An arginine on a strand of YneP, a putative acyl-CoA thioesterase from Bacillales, marks the site considered here. Around it lie nonpolar side chains and a loop that mixes greasy and positively charged residues.

The target sequence is: MLTTESKLRVRYSETDQMSIVHHSEYVKWFEVGRTDYIRELDQTYADIEKAGFYLPVINVNVSYKSPAKYDEFIIIKSSIAEYNGVRIKFFYQAVRESDGEVLAEGSSEHCWTTTAMRPVKLSKAWPELHHILLKNMEE

The binder is a nanobody, which starts as: QVQLQESGGGLVQPGGSLRLSCAASGSISDDYAMGWYRQAPGKQREPVAISVDEDILLYAEPVKGRFTISRDNAQNKVYLQMNSLKPEDTAVYYCWLSDFDTDTESWGQGTQVTVSS

Residues are numbered sequentially along each chain, without an antibody numbering scheme. None of these nanobodies has been made or assayed; all structures and binding effects are predictions. Each step makes replacements in the parent sequence, meaning the best design so far, and is compared with it.

## Step 1: F100W

What does F100W, a larger ring in the binder's CDR3, do? Predicted binding is reduced. F100 rests against target V86, P119 and K121, whereas the tryptophan variant cannot be placed reliably. The bigger ring may fit poorly, and F100 stays.

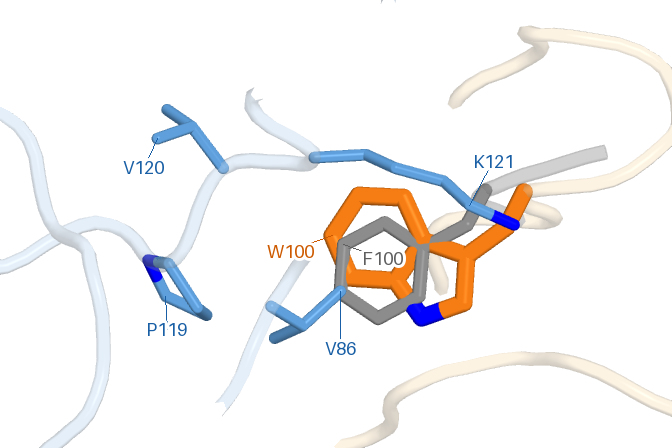
F100W beside target V86, P119, V120 and K121, with the old side chain gray, the new one orange and target residues blue. Throughout, dashed lines are the polar contacts of just the one model drawn; the discussion ignores those that don't recur across predictions.

## Step 2: L57F

How does L57F in CDR2 fare? It improves predicted binding and enters the parent sequence. Both side chains only graze target I58, so the benefit may be indirect: binder W96 and E105 now pack against target R118, and F100 reaches target V120.

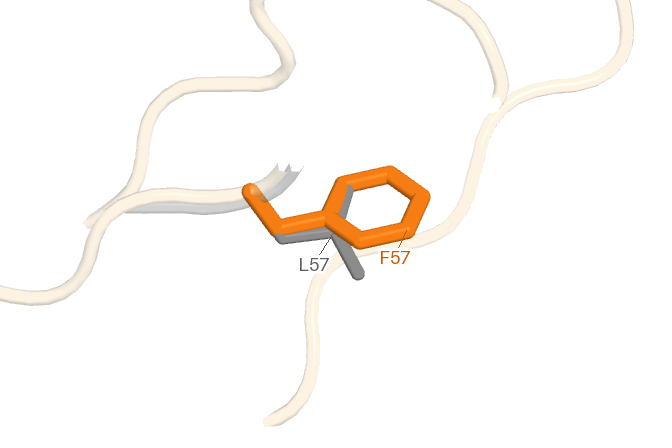
L57F, with no target residue near enough to draw.

## Step 3: L58F and F100V

What happens when L58F accompanies F100V? Predicted binding is greatly reduced, and both are dropped. In the parent sequence, L58 lies against target I58, C111 and M117, while F100 covers target V86 and P119 through K121. The variant has no dependable pose. Crowding at 58 or lost coverage at 100 could be responsible.

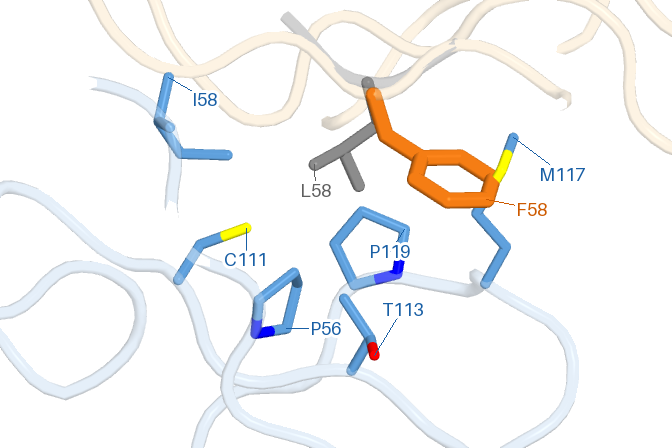
L58F laid onto the earlier pose, among target I58, C111, M117 and P119.

## Step 4: L58D

How does the interface respond to L58D? Predicted binding is sharply reduced, so L58 remains. Leucine meets target I58, C111 and M117, but with aspartate no convincing arrangement emerges. Burying a charge against this nonpolar patch is probably costly.

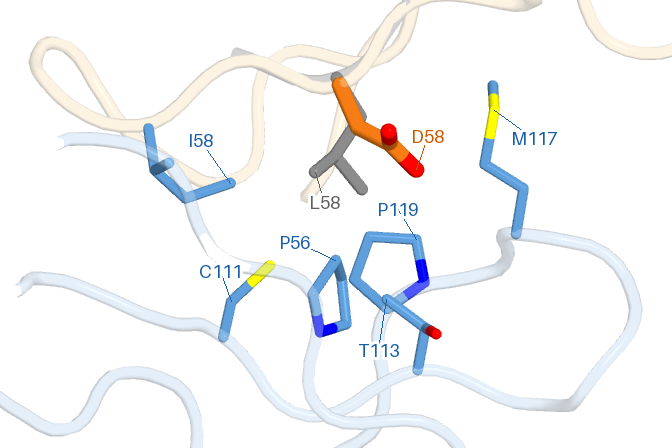
L58D laid onto the earlier pose, near target I58, C111, M117 and P119.

## Step 5: D55T and T104S

What do D55T and T104S do together? Predicted binding is improved, and both carry forward. D55 forms a salt bridge with target R87, which T55 only brushes, and binder I56 loses contact with target C111. Position 104 has no stable contact before or after. These contacts do not explain the gain.

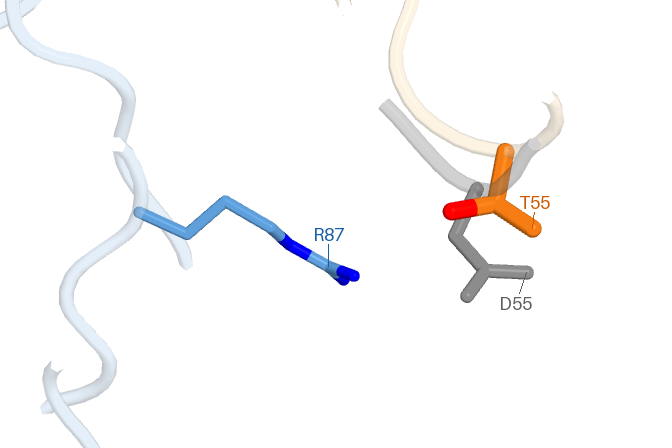
D55T beside target R87.

## Step 6: D53S

What follows from D53S in CDR2? Predicted binding is greatly reduced, and D53 is retained. The aspartate pairs with target R87, while the serine variant has no reliable pose. A short, neutral hydroxyl probably cannot stand in for that charge pairing.

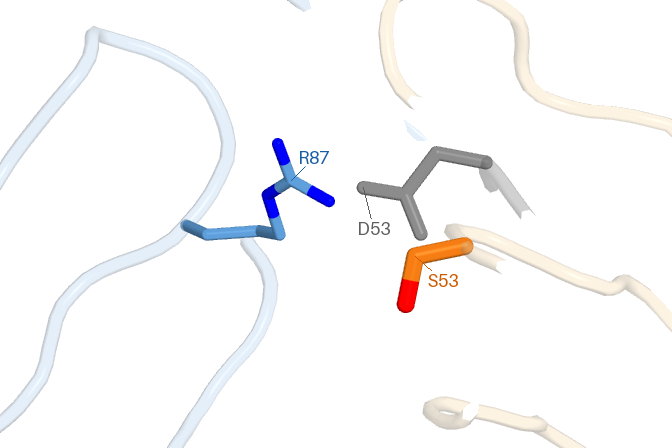
D53S beside target R87.

## Step 7: V52Y, Y59H and F100Y

How do V52Y, Y59H and F100Y fare as a group? They greatly reduce predicted binding, and none is kept. Position 52 trades target C111 for V86, position 59 loses its faint touch on target M117, and position 100 trades target V86 for K121.

The whole binder shifts. Its P47 and I50 leave target M117, and its D53 switches from target R87 to K121. Binder D31 gains a salt bridge to target K124, but binder K64 approaches the like-charged R87. No single replacement can be blamed.

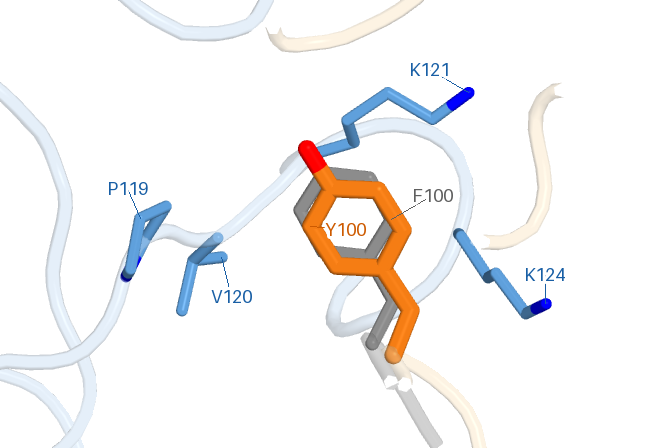
F100Y with the old binder laid onto the new pose, near target P119, V120, K121 and K124.

## Step 8: I50F

What does the aromatic replacement I50F bring? Predicted binding is essentially unchanged, so I50 stays. Phenylalanine keeps the contacts with target M117 and P119 and adds R118. However, binder P47 and L58 lose M117, and binder D101 loses a backbone hydrogen bond to target K124. The gains and losses may cancel.

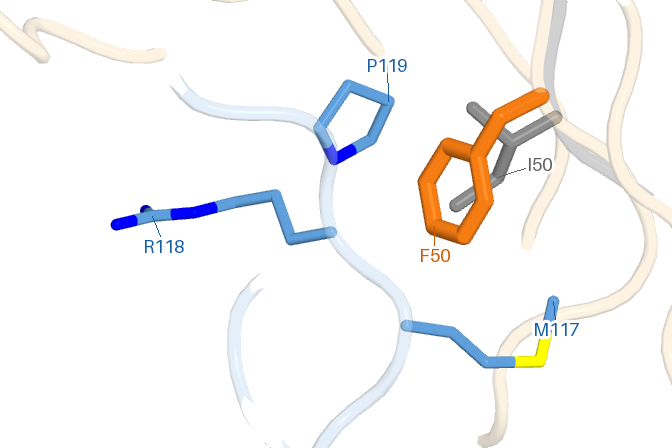
I50F beside target M117, R118 and P119.

## Step 9: S98L

What is the effect of S98L in CDR3? Predicted binding is improved, and L98 joins the parent sequence. Serine makes no lasting contact, whereas leucine packs against target R118. Arginine has a hydrocarbon stem beneath its charged tip, which plausibly suits a nonpolar neighbor long enough to reach it.

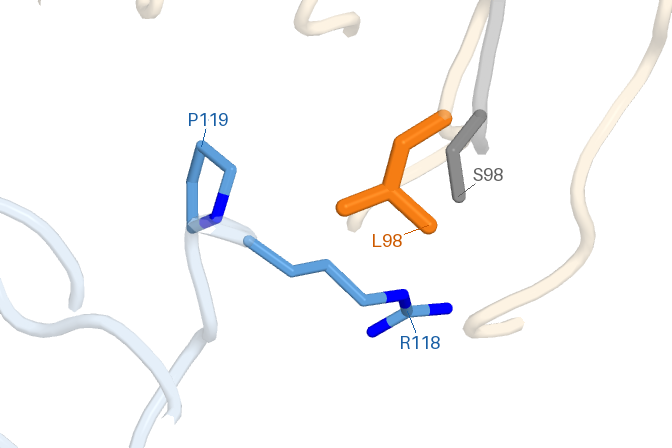
S98L beside target R118 and P119.

## Step 10: I56L, L58M and E105D

What comes of combining I56L, L58M and E105D? The trio improves predicted binding and is carried forward. Position 56 keeps target I58 and R87 while exchanging C111 for E109. M58 retains target C111 and M117 and extends to I58, T113 and P119. D105 keeps the salt bridge to target R118 but not the packing.

Elsewhere, binder V52 moves from target P119 to C111, D53 adds packing on target R87, L98 reaches target P119, and F100 leaves target V120. Flexible methionine may follow the nonpolar surface more closely, but its contribution is not isolated.

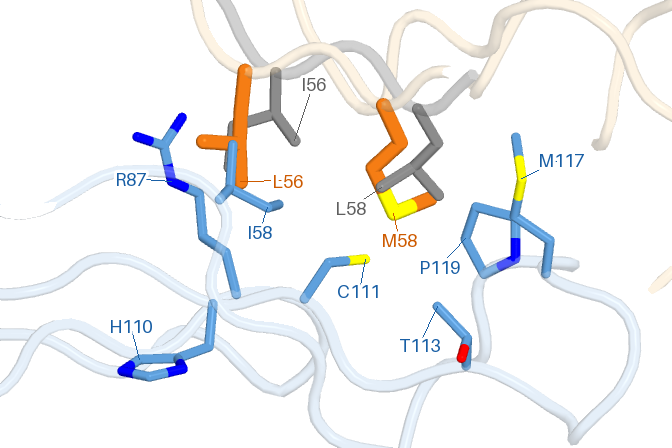
L58M and I56L among target I58, R87, C111, T113, M117 and P119.

## Step 11: S104E

Does adding a charge through S104E matter? Predicted binding is about the same, and S104 remains. Serine skims target R118, and glutamate finds no steady partner, so the added charge appears to go unused.

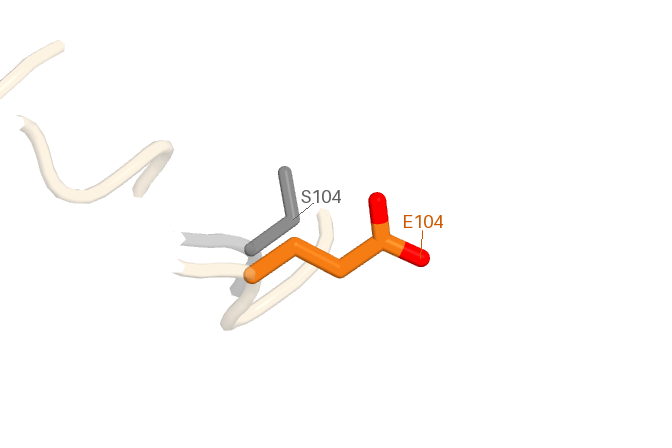
S104E, with no target residue close enough to show.

## Step 12: D103E

What happens when D103E lengthens an acidic side chain? Predicted binding is effectively unchanged, and D103 stays. Its salt bridge to target R118 gives way to a backbone hydrogen bond with that residue and packing against target K124. Binder L98 also loses target P119. The exchange seems roughly even.

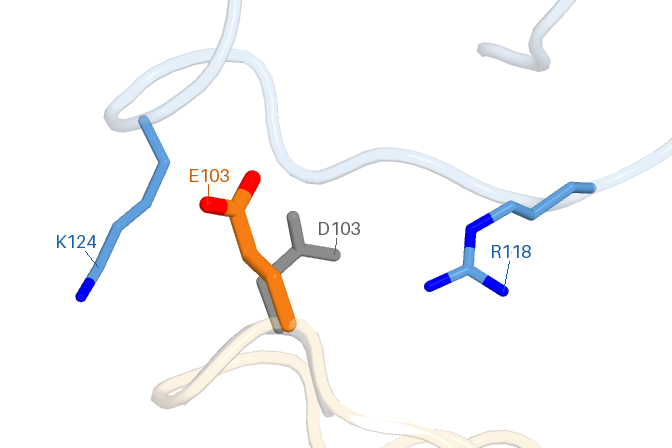
D103E with target R118 and K124.

## Step 13: L56Y

How does L56Y affect the design? Predicted binding is greatly reduced, so L56 is kept. Tyrosine touches target I58, R87 and E109 just as leucine does, and even adds a hydrogen bond to E109. The contacts leave the loss unexplained, although a bulky, rigid ring may be hard to accommodate.

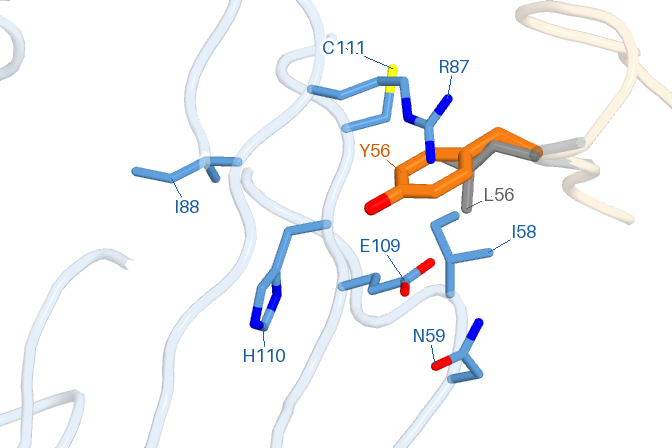
L56Y among target I58, R87, E109 and C111.

## Step 14: I50M, F57K and W96L

What results from I50M, F57K and W96L together? Predicted binding is strongly reduced, and the parent sequence stands. Position 50 keeps target P119 but loses M117, position 57 still grazes target I58, and position 96 loses its light contact with target R118 and P119. Binder M58 also leaves P119.

Binder D31 gains a salt bridge to target K121 and F100 regains target V120, apparently without making up the difference. Thinner nonpolar packing is a possible cause, but the replacements cannot be judged separately.

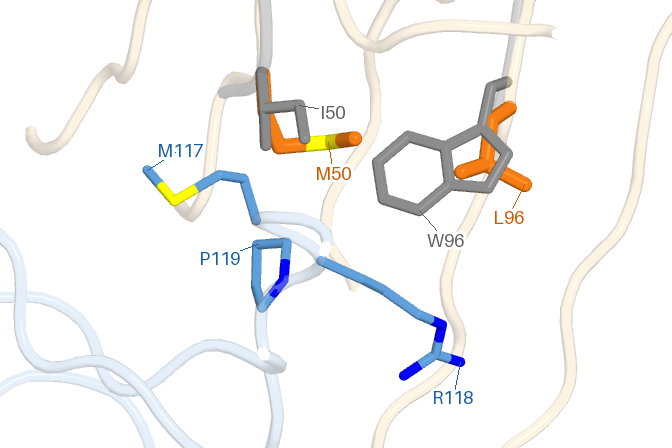
I50M and W96L near target M117, R118 and P119.

## Step 15: D53P

What does the proline replacement D53P do? It greatly reduces predicted binding and is discarded. The salt bridge and packing with target R87 give way to a backbone hydrogen bond. Binder T55 loses its hydrogen bond to R87, binder D31 takes over from D101 at target K121, and binder V52 gains target R87 and P119. As with serine, the missing negative charge is a likely cause.

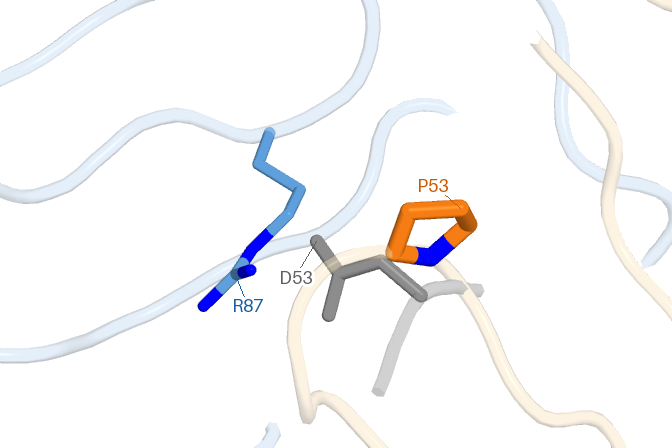
D53P beside target R87.

## Step 16: Y59S

What changes when Y59S removes a ring from CDR2? Predicted binding stays about level, and Y59 is retained. Either residue makes only glancing contact with target M117, suggesting that the ring contributes little. Binder M58 loses target P119 at no evident cost.

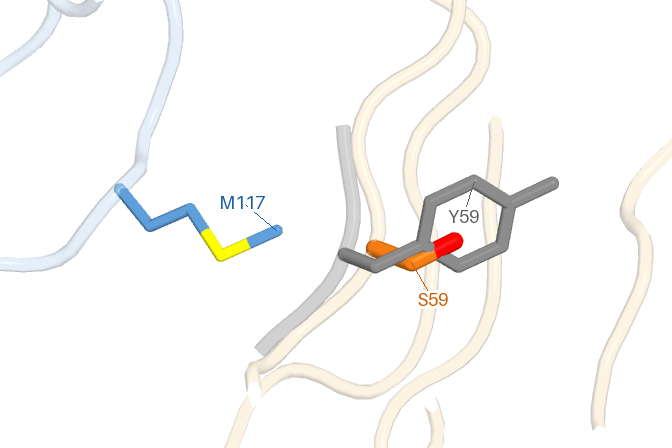
Y59S beside target M117.

## Step 17: D105S

How does the design respond to D105S? Predicted binding is practically unchanged, and D105 stays. Its salt bridge to target R118 dwindles to a slight touch. Binder D103 also pairs with R118 in the parent sequence, which may make this bridge dispensable.

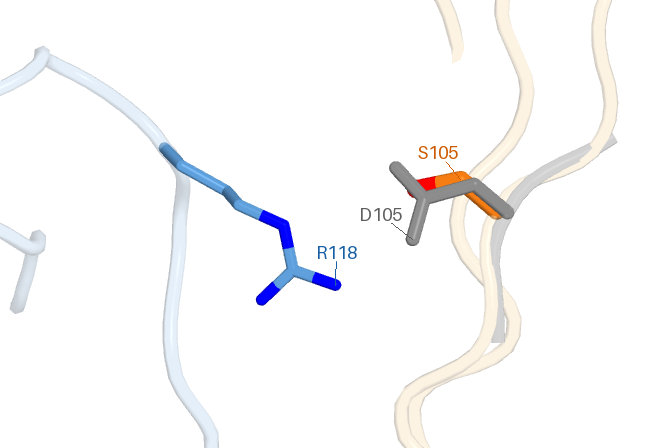
D105S beside target R118.

## Step 18: L56T

What does the smaller, more polar side chain of L56T do? Predicted binding is reduced, and L56 remains. Threonine keeps target I58 and R87 and hydrogen bonds to R87, but no longer reaches target E109. Meanwhile R87 loses its packing with binder D53 and its hydrogen bond with binder T55. The new bond may come at the expense of those neighbors.

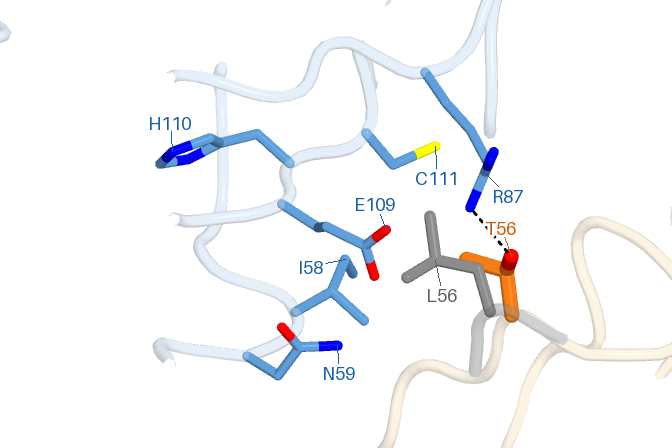
L56T among target I58, R87, E109 and C111.

## The resulting design

The best design comes from step 10 and carries D55T, I56L, L57F, L58M, S98L, T104S and E105D. Its predicted binding is greatly improved over the start, and its interface is modelled with confidence.

Its sequence is: QVQLQESGGGLVQPGGSLRLSCAASGSISDDYAMGWYRQAPGKQREPVAISVDETLFMYAEPVKGRFTISRDNAQNKVYLQMNSLKPEDTAVYYCWLLDFDTDSDSWGQGTQVTVSS

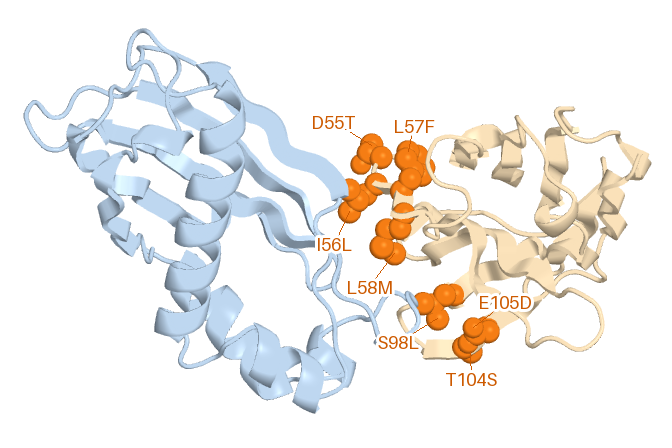
The whole final complex, with the target pale blue, the binder pale orange and side chains that differ from the start as orange spheres.

## What this target wants

The predictions favor an aspartate at binder position 53, paired with target R87, next to a broad nonpolar face. In CDR2, I50, V52 and a flexible M58 together cover target I58, C111, M117 and P119. Position 56 does better with leucine than with tyrosine or threonine, and phenylalanine is favored over leucine at 57 despite little direct contact.

In CDR3, the predictions favor leucine at 98 against target R118 and phenylalanine at 100 against target V86, P119 and K121. Binder acids at 101, 103 and 105 meet target K121 and R118, but salt bridges are not equally valuable: those from 55 and 105 appear dispensable, unlike that from 53. Positions 59, 103 and 104 tolerate the single replacements tried.

The predictions argue against removing the charge at binder position 53, placing an acid at 58, or putting a bulkier ring at 56 or 100. Added contacts alone are no assurance of improved predicted binding, especially when existing ones with target R87 or M117 are given up.